# Reshaping a nanobody against a NIPSNAP domain

A tryptophan, with its broad ring and a nitrogen able to donate a hydrogen bond, sits in a helix of the target, a NIPSNAP domain-containing protein from Caldilineaceae. Around it, helices, strands and loops present a mixture of hydrophobic and charged side chains to the binder, a nanobody. Every structure and binding outcome here is computed, and none is measured.

Target sequence: MYINRRTFSTRIGRGEDAVSILKTGAKRLGWKPIYRILTSHFGTFGEVQLELEFETLADYEQFWADFDAAPETAGIMAQWLETVQEGGTNELWEVA

Starting nanobody: EVQLVESGGGLVQAGGSLRLSCVASGIDVSKKVLAWYRQPPGNERDWVATIYQEIISYADSVKGRFTVSRDNAKNTLYLQMNSLEPEDTATYYCWDYVRDIWGQGTLVTVSS

Modelled complex:
């Protein structure tokens, strides 16, 4: 079991937009892995985290390859890049 | 398999110029979100610039001095670095945002 956690800093006033883009994108693309979207309640302002669960590393790699190849992705990424700041982090954790 | 290979790093004096290349395979550079990062000695990687289609963004510290471009026929991303300062000394990396794939890096040393 692996948890992929991507962390993003939203541009000022765009936190709700970032969450909406993720929810709408996941629905449009029919995401099969269990995922969750987290916003900071106490901590760094304007952060959004996306967590996805994968059984194997191969499932992780294939999921992002499929996202990258999907026709819808160009539109999603265009909106996304207007909403979040550059950078962020990508983590992959193995459940012990 | 996706691979990114940086080249063009070296030693240059302050005020000088250098052009870095990132040759990609397994992806089409014209269709992906790609970025340049740099890691100064003993420090974390810092964002330098991002390119997606016609949209290019720069870190404030390099804006006006660095220019990103690409050659789609060669599937290559470029970073033109002008007016180099000692603070620009770092290993420079090319990065695929979605796939989270990094090149091996190319070292740039700017001497005073």
């Amino acid at each position: 079991m692996y948890i992929n956690r991507r962390t993003f800093s939203t541009r000022i006033g765009r936190g709700e937009d970032a969450v909406s883009i993720l929810k709408t994108g996941a629905k449009r693309l029919g995401w099969k892995p269990i995922y969750r979207i987290l916003t900071s309640h106490f901590g760094t302002f304007g952060e959004v985290q996306l967590e996805l669960e994968f059984e194997t590393l191969a499932d992780y790699e294939q999921f992002w390859a499929d996202f990258d190849a999907a026709p819808e992705t160009a539109g999603i990424m265009a909106q996304w890049l207007e909403t979040v700041q550059e950078g962020g982090t990508n983590e992959l954790w193995e459940v012990a | 398999e996706v691979q990114l290979v940086e080249s063009g790093g070296g030693l240059v004096q302050a005020g000088g110029s250098l052009r870095l290349s990132c040759v990609a395979s397994g992806i089409d550079v014209s269709k992906k979100v790609l970025a340049w990062y740099r890691q100064p000695p003993g420090n974390e990687r810092d964002w330098v610039a991002t390119i997606y289609q016609e949209i290019i963004s720069y870190a404030d510290s390099v804006k006006g001095r660095f220019t990103v471009s690409r050659d789609n026929a060669k599937n290559t991303l470029y970073l033109q670095m002008n007016s180099l300062e000692p603070e620009d000394t770092a290993t420079y990396y090319c990065w695929d945002y979605v796939r989270d794939i990094w090149g091996q890096g190319t070292l740039v040393t700017v001497s005073s």

Residues are numbered sequentially along each chain, without an antibody numbering scheme. Each variant is made from, and compared with, the best design so far, called the working design.

## 1. Positions 98 and 99

Mutating V to I at position 98 and R to M at position 99 gives a much improved binder in the prediction. In CDR3, I98 keeps valine's backbone hydrogen bond to target R6 and its contacts with F67, D68 and M77. M99 lies against target A65 and D68, as arginine did, and also reaches W64. Extra hydrophobic surface plausibly suits this helical patch, though neither mutation can be credited alone. Both are carried forward.

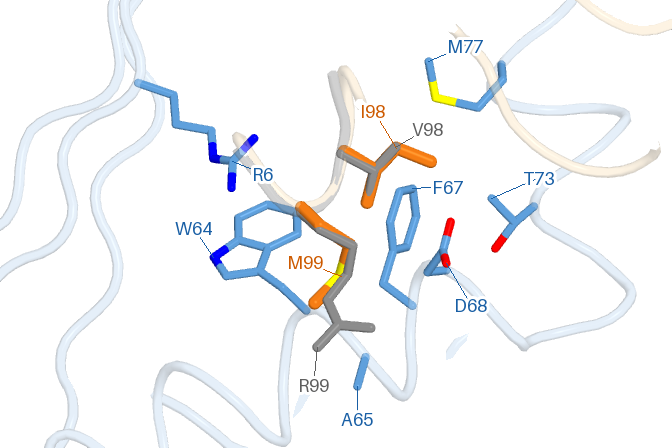
V to I at position 98 and R to M at position 99 (old side chains gray, new orange), near target R6, W64, F67, D68 and M77 (blue). Only one of the repeated predictions is pictured each time, with dashes for its possible hydrogen bonds; some don't hold up in repeat predictions, and the text doesn't count them.

## 2. Positions 50 and 100

The mutant with T to A at position 50 and D to N at position 100 is expected to bind far less avidly. In CDR2, alanine still touches target E86 but loses threonine's hydrogen bond to it. In CDR3, N100 keeps the bond to target N90 and adds one to Y60. Elsewhere, binder V33 loses target M77. The missing hydroxyl may be costly, but so may the missing charge. Both mutations are dropped.

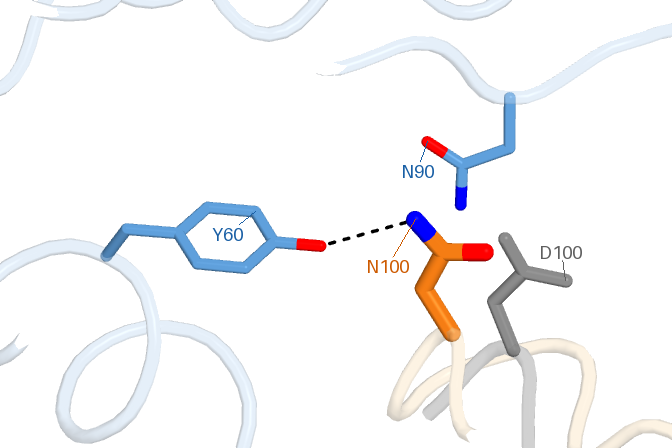
D to N at position 100, with target Y60 and N90.

## 3. Position 99

M to H at position 99 appears highly detrimental to predicted binding. Methionine rests against target W64, A65 and D68, whereas the histidine variant cannot be placed reliably. A rigid, polar ring may fit this helix less well than a flexible chain. M99 stays.

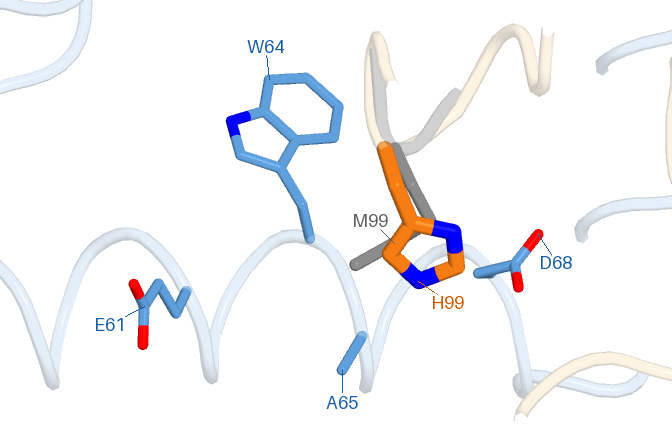
M to H at position 99, laid onto the earlier design's pose, with target E61, W64, A65 and D68.

## 4. Position 52

For Y to D at position 52, the computed verdict is neutral. This CDR2 tyrosine hydrogen-bonds to the backbone of target A74 and covers M77, A78 and L81. Aspartate retains only L81, which binder Y97 now touches too. Losing so much at no clear cost suggests that tyrosine contributes less than its contacts imply. The working design is unchanged.

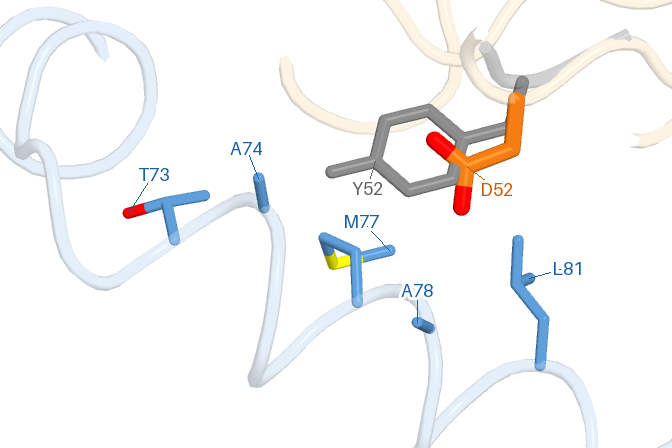
Y to D at position 52, with target A74, M77, A78 and L81.

## 5. Positions 50 and 52

With T to D at position 50 and Y to H at position 52, predicted binding is far weaker. D50 loses the hydrogen bond to target E86 and finds no lasting partner. H52 touches target A74, M77, A78 and L81 without tyrosine's hydrogen bond. Repulsion between D50 and E86 is a reasonable suspect, although histidine may share the blame. Neither is kept.

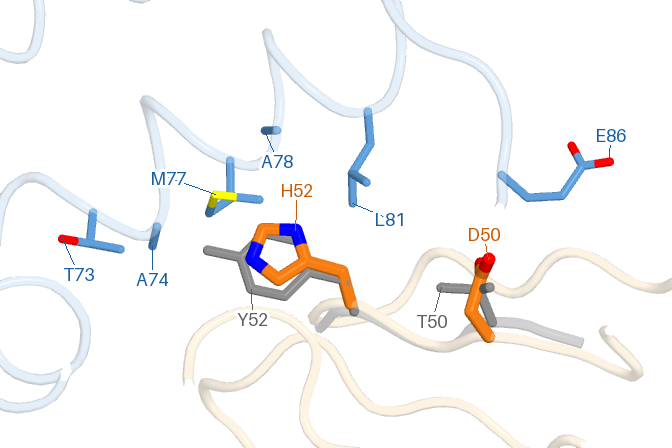
T to D at position 50 and Y to H at position 52, with target A74, M77, A78, L81 and E86.

## 6. Position 97

The variant with Y to N at position 97 is modelled as a severely compromised binder. This CDR3 tyrosine nestles against target M77 and W80 and hydrogen-bonds to the latter. With asparagine, no dependable pose emerges. A short amide probably cannot replace the ring's surface or reach, and Y97 remains.

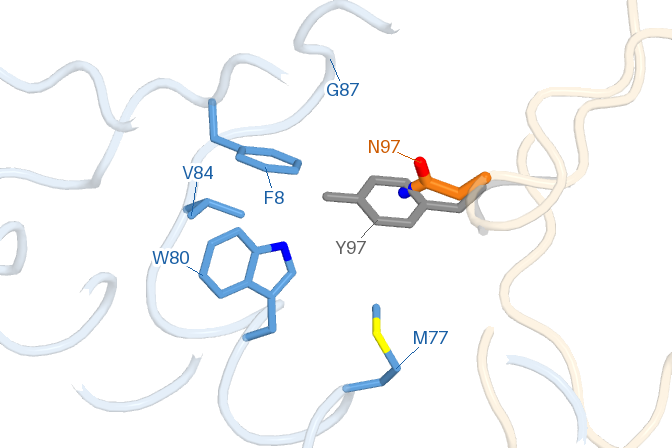
Y to N at position 97, laid onto the earlier design's pose, with target F8, M77 and W80.

## 7. Positions 32 and 97

The mutant with K to Y at position 32 and Y to F at position 97 should, by computation, bind far less avidly. The first mutation removes a CDR1 lysine that forms a salt bridge with target D68, and the second removes the hydroxyl that bonds to target W80. The resulting pose is uncertain, and either loss could be responsible. Both mutations are discarded.

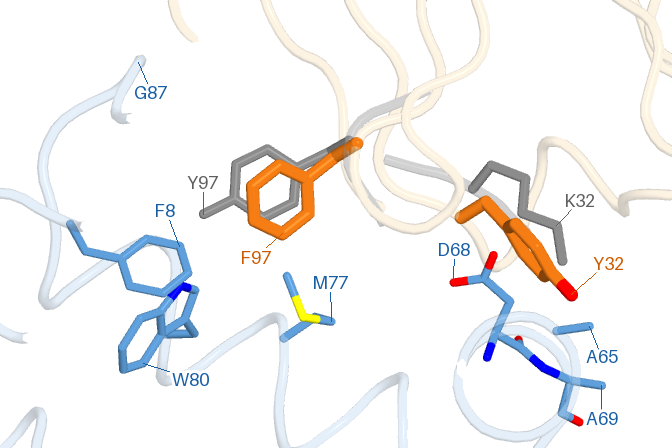
K to Y at position 32 and Y to F at position 97, with target D68, M77 and W80.

## 8. Position 97

Y to V at position 97 appears very damaging to predicted binding. Valine gives up target M77 and W80 and only grazes R6, while binder Y52 shifts its contact from target A78 to A74. A small hydrophobic side chain seems unable to span the distance that tyrosine covers. Y97 is retained.

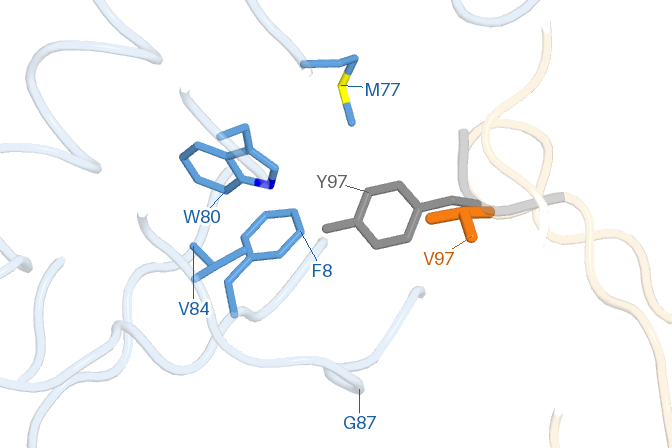
Y to V at position 97, with target F8, M77 and W80.

## 9. Position 52

For Y to M at position 52, the computed verdict is favorable. Methionine forgoes the backbone hydrogen bond but lies along target A74, M77, A78 and L81. A flexible nonpolar chain may follow this hydrophobic helix face better than a ring does. Since aspartate was tolerated, the contact looks like an opportunity more than a requirement. M52 joins the working design.

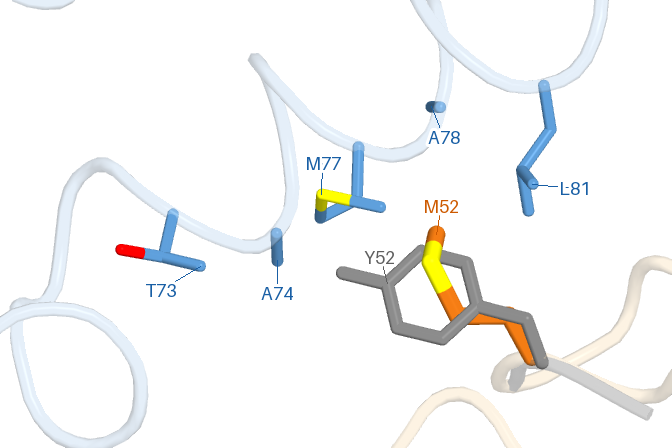
Y to M at position 52, with target A74, M77, A78 and L81.

## 10. Position 55

With I to T at position 55, predicted binding is about as strong as before. This CDR2 isoleucine only brushes target A78, and threonine makes no persistent contact. A residue on the rim probably has little to lose. I55 stays.

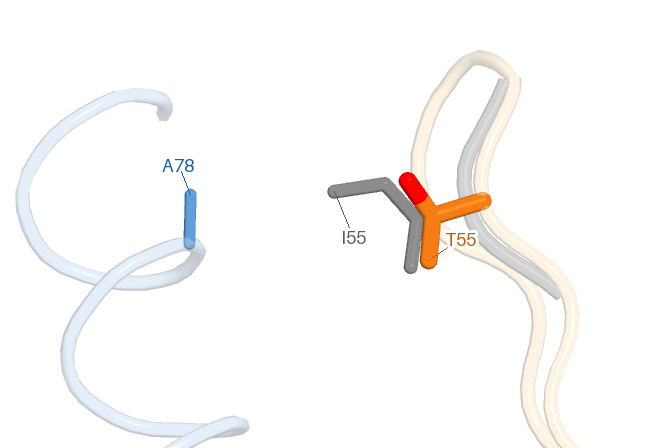
I to T at position 55, with target A78.

## 11. Position 95

The variant with W to Y at position 95 is modelled as a compromised binder. Tryptophan, at the base of CDR3, makes glancing contact with target G87, which tyrosine does not sustain. So small a change hardly explains the result, though the larger ring might support the binder's own loop. W95 is kept.

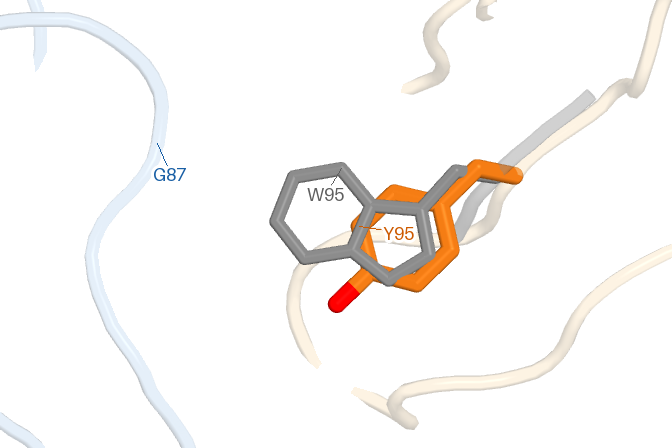
W to Y at position 95, with target G87.

## 12. Position 97

The mutant with Y to R at position 97 is expected to bind far less avidly. In the working design, tyrosine touches target F8 as well as M77 and W80. With arginine, the placement becomes unreliable. It has ample length, but its charge is probably unwelcome among these hydrophobic neighbors. The mutation is set aside.

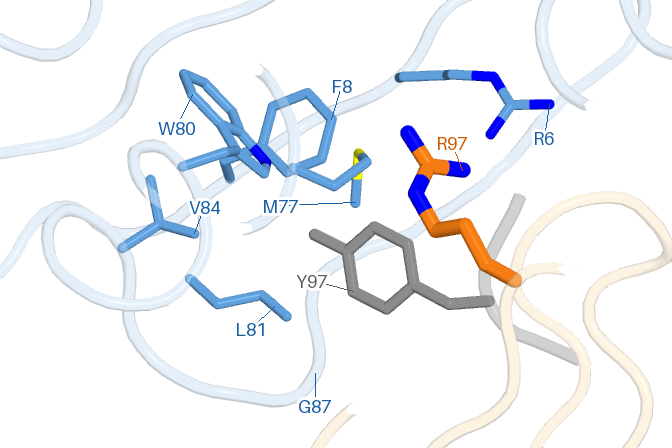
Y to R at position 97, with target F8, M77 and W80.

## 13. Position 98

I to L at position 98 appears detrimental to predicted binding. Leucine preserves the backbone bond to target R6 and the contacts with F67 and M77, but loses D68. Binder M52 also slips off target A78. The two side chains are isomers, so shape probably matters here: isoleucine branches nearer the backbone. I98 remains.

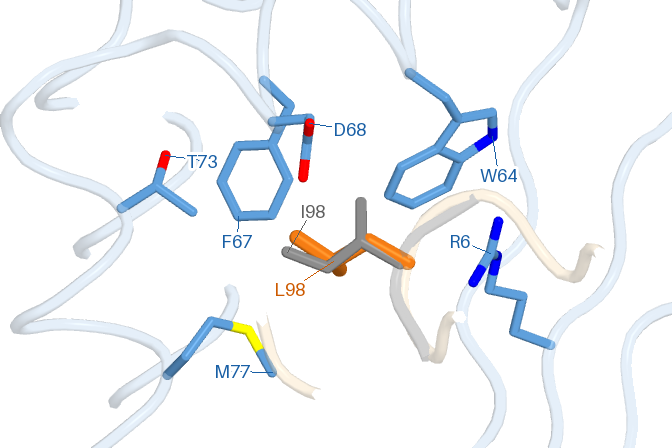
I to L at position 98, with target R6, F67, D68 and M77.

## 14. Positions 33 and 97

For V to F at position 33 with Y to R at position 97, the computed verdict is strongly unfavorable. In CDR1, F33 keeps target M77 but trades L81 for T73 and A74. R97 abandons target F8, M77 and W80 for a salt bridge with E86, and binder K32, I98 and M99 each lose an interaction. Arginine already fared badly alone, so phenylalanine's effect is unclear. Neither is adopted.

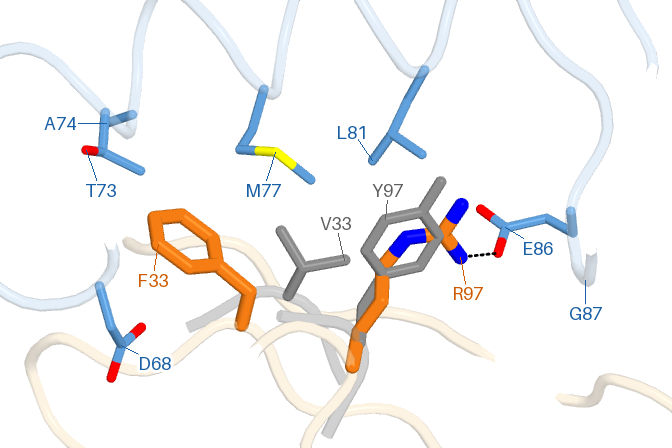
V to F at position 33 and Y to R at position 97, with target T73, A74, M77, L81 and E86.

## 15. Positions 97 and 99

With Y to M at position 97 and M to R at position 99, predicted binding is much weaker. M97 touches target L81 in place of F8, M77 and W80. R99 leaves target W64, A65 and D68 to pair with E61. The blame cannot be divided, but again a new salt bridge seems not to repay lost packing. Both mutations are dropped.

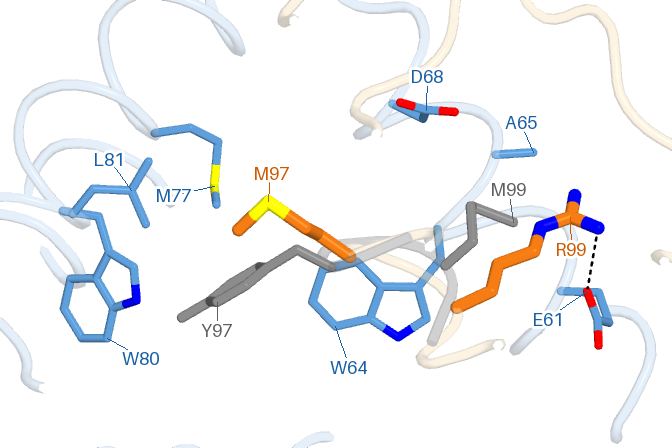
Y to M at position 97 and M to R at position 99, with target E61, W64, D68, W80 and L81.

## 16. Position 96

The variant with D to N at position 96 is modelled as an improved binder. This CDR3 aspartate sits close to target D68, which is also negative. Asparagine is similar in size but neutral, and hydrogen-bonds to D68. Turning repulsion into attraction apparently outweighs two losses: binder K32's salt bridge with D68 and binder M99's contact with target W64. N96 is carried forward.

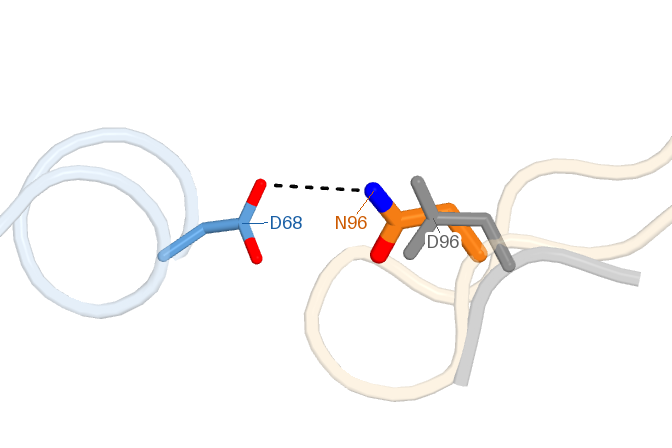
D to N at position 96, with target D68.

## 17. Position 52

The mutant with M to Y at position 52 is expected to bind far less avidly. Tyrosine restores the bond to the backbone of target A74, and binder K32 regains its salt bridge. However, binder N96 loses its bond to target D68, and binder V33 loses target M77. The ring may shift the fit enough to disturb other loops. M52 stays.

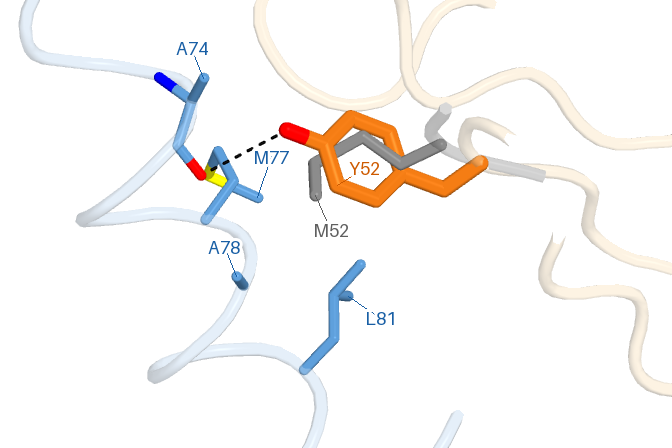
M to Y at position 52, with target A74, M77, A78 and L81.

## 18. Position 97

Y to F at position 97 appears highly detrimental to predicted binding. Phenylalanine still meets target M77 and W80, and touches F8, but cannot hydrogen-bond to W80. Binder N96's bond to target D68 disappears too. Because only the hydroxyl is removed, that group seems important for holding CDR3 in place. Y97 is retained.

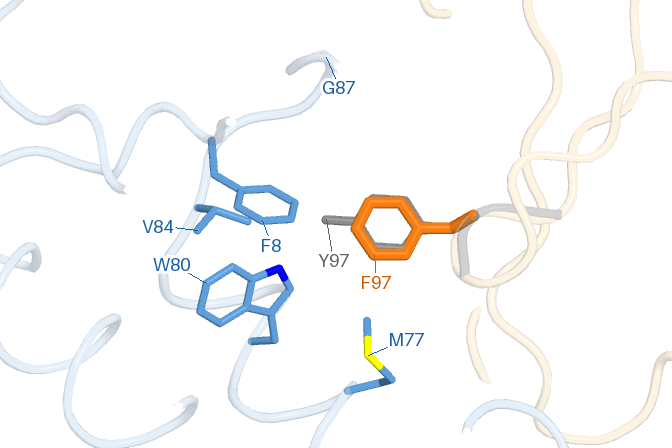
Y to F at position 97, with target F8, M77 and W80.

## 19. Position 98

For I to T at position 98, the computed verdict is unfavorable. Threonine keeps target R6, F67 and M77 and hydrogen-bonds to D68, while binder K32's salt bridge returns. Yet it loses target W64, which isoleucine reaches in this working design. Polar gains apparently do not make up for lost hydrophobic bulk, and I98 is kept.

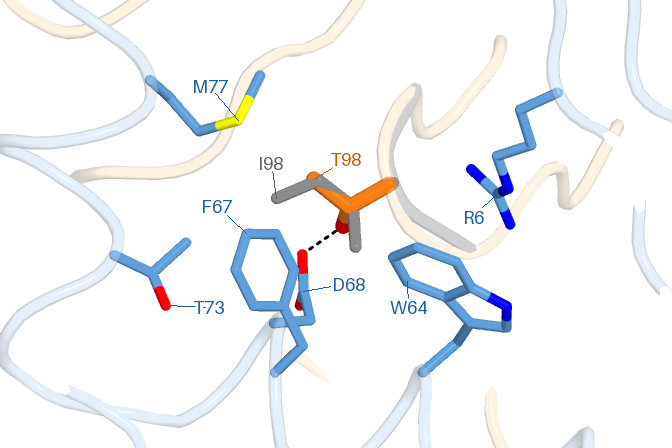
I to T at position 98, with target R6, W64, F67, D68 and M77.

## The final design

The best design is variant 16, which carries Y to M at position 52, D to N at position 96, V to I at position 98 and R to M at position 99. It is predicted to bind far better than the starting nanobody, with a confidently modelled interface.

Final nanobody: EVQLVESGGGLVQAGGSLRLSCVASGIDVSKKVLAWYRQPPGNERDWVATIMQEIISYADSVKGRFTVSRDNAKNTLYLQMNSLEPEDTATYYCWNYIMDIWGQGTLVTVSS

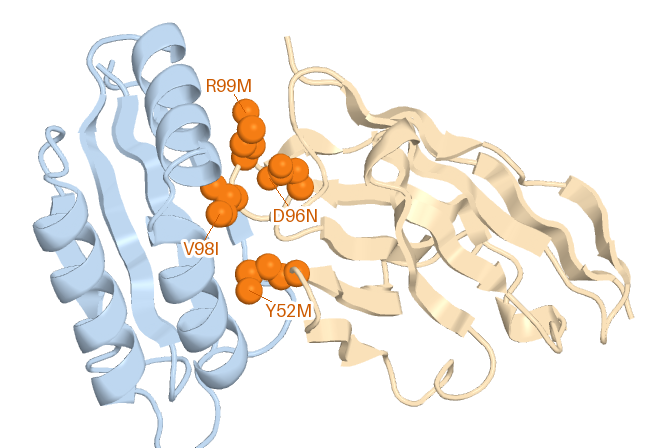
The whole final complex, with the target pale blue, the binder pale orange and side chains that differ from the start as orange spheres.

## What this target wants

The predictions favor an interface centered on CDR3. Binder position 97 calls for tyrosine, with its ring against target M77 and W80 and its hydroxyl bonded to W80. Position 98 suits isoleucine, whose side chain meets target W64, F67, D68 and M77 while its backbone bonds to R6. Position 96 prefers a neutral hydrogen-bond donor facing target D68. Flexible methionines suit position 99, beside target A65 and D68, and position 52, along the helix from target A74 to L81.

Binder W95 is worth keeping, while position 55 tolerates threonine. Binder K32, V33, T50 and D100 were changed only in pairs, so their individual importance is unresolved.

The predictions discourage replacing binder Y97, putting histidine at position 99 or leucine or threonine at position 98, and placing negative charge beside target D68 or, less certainly, E86. They also warn against trading well-fitted hydrophobic contact for an extra hydrogen bond or salt bridge.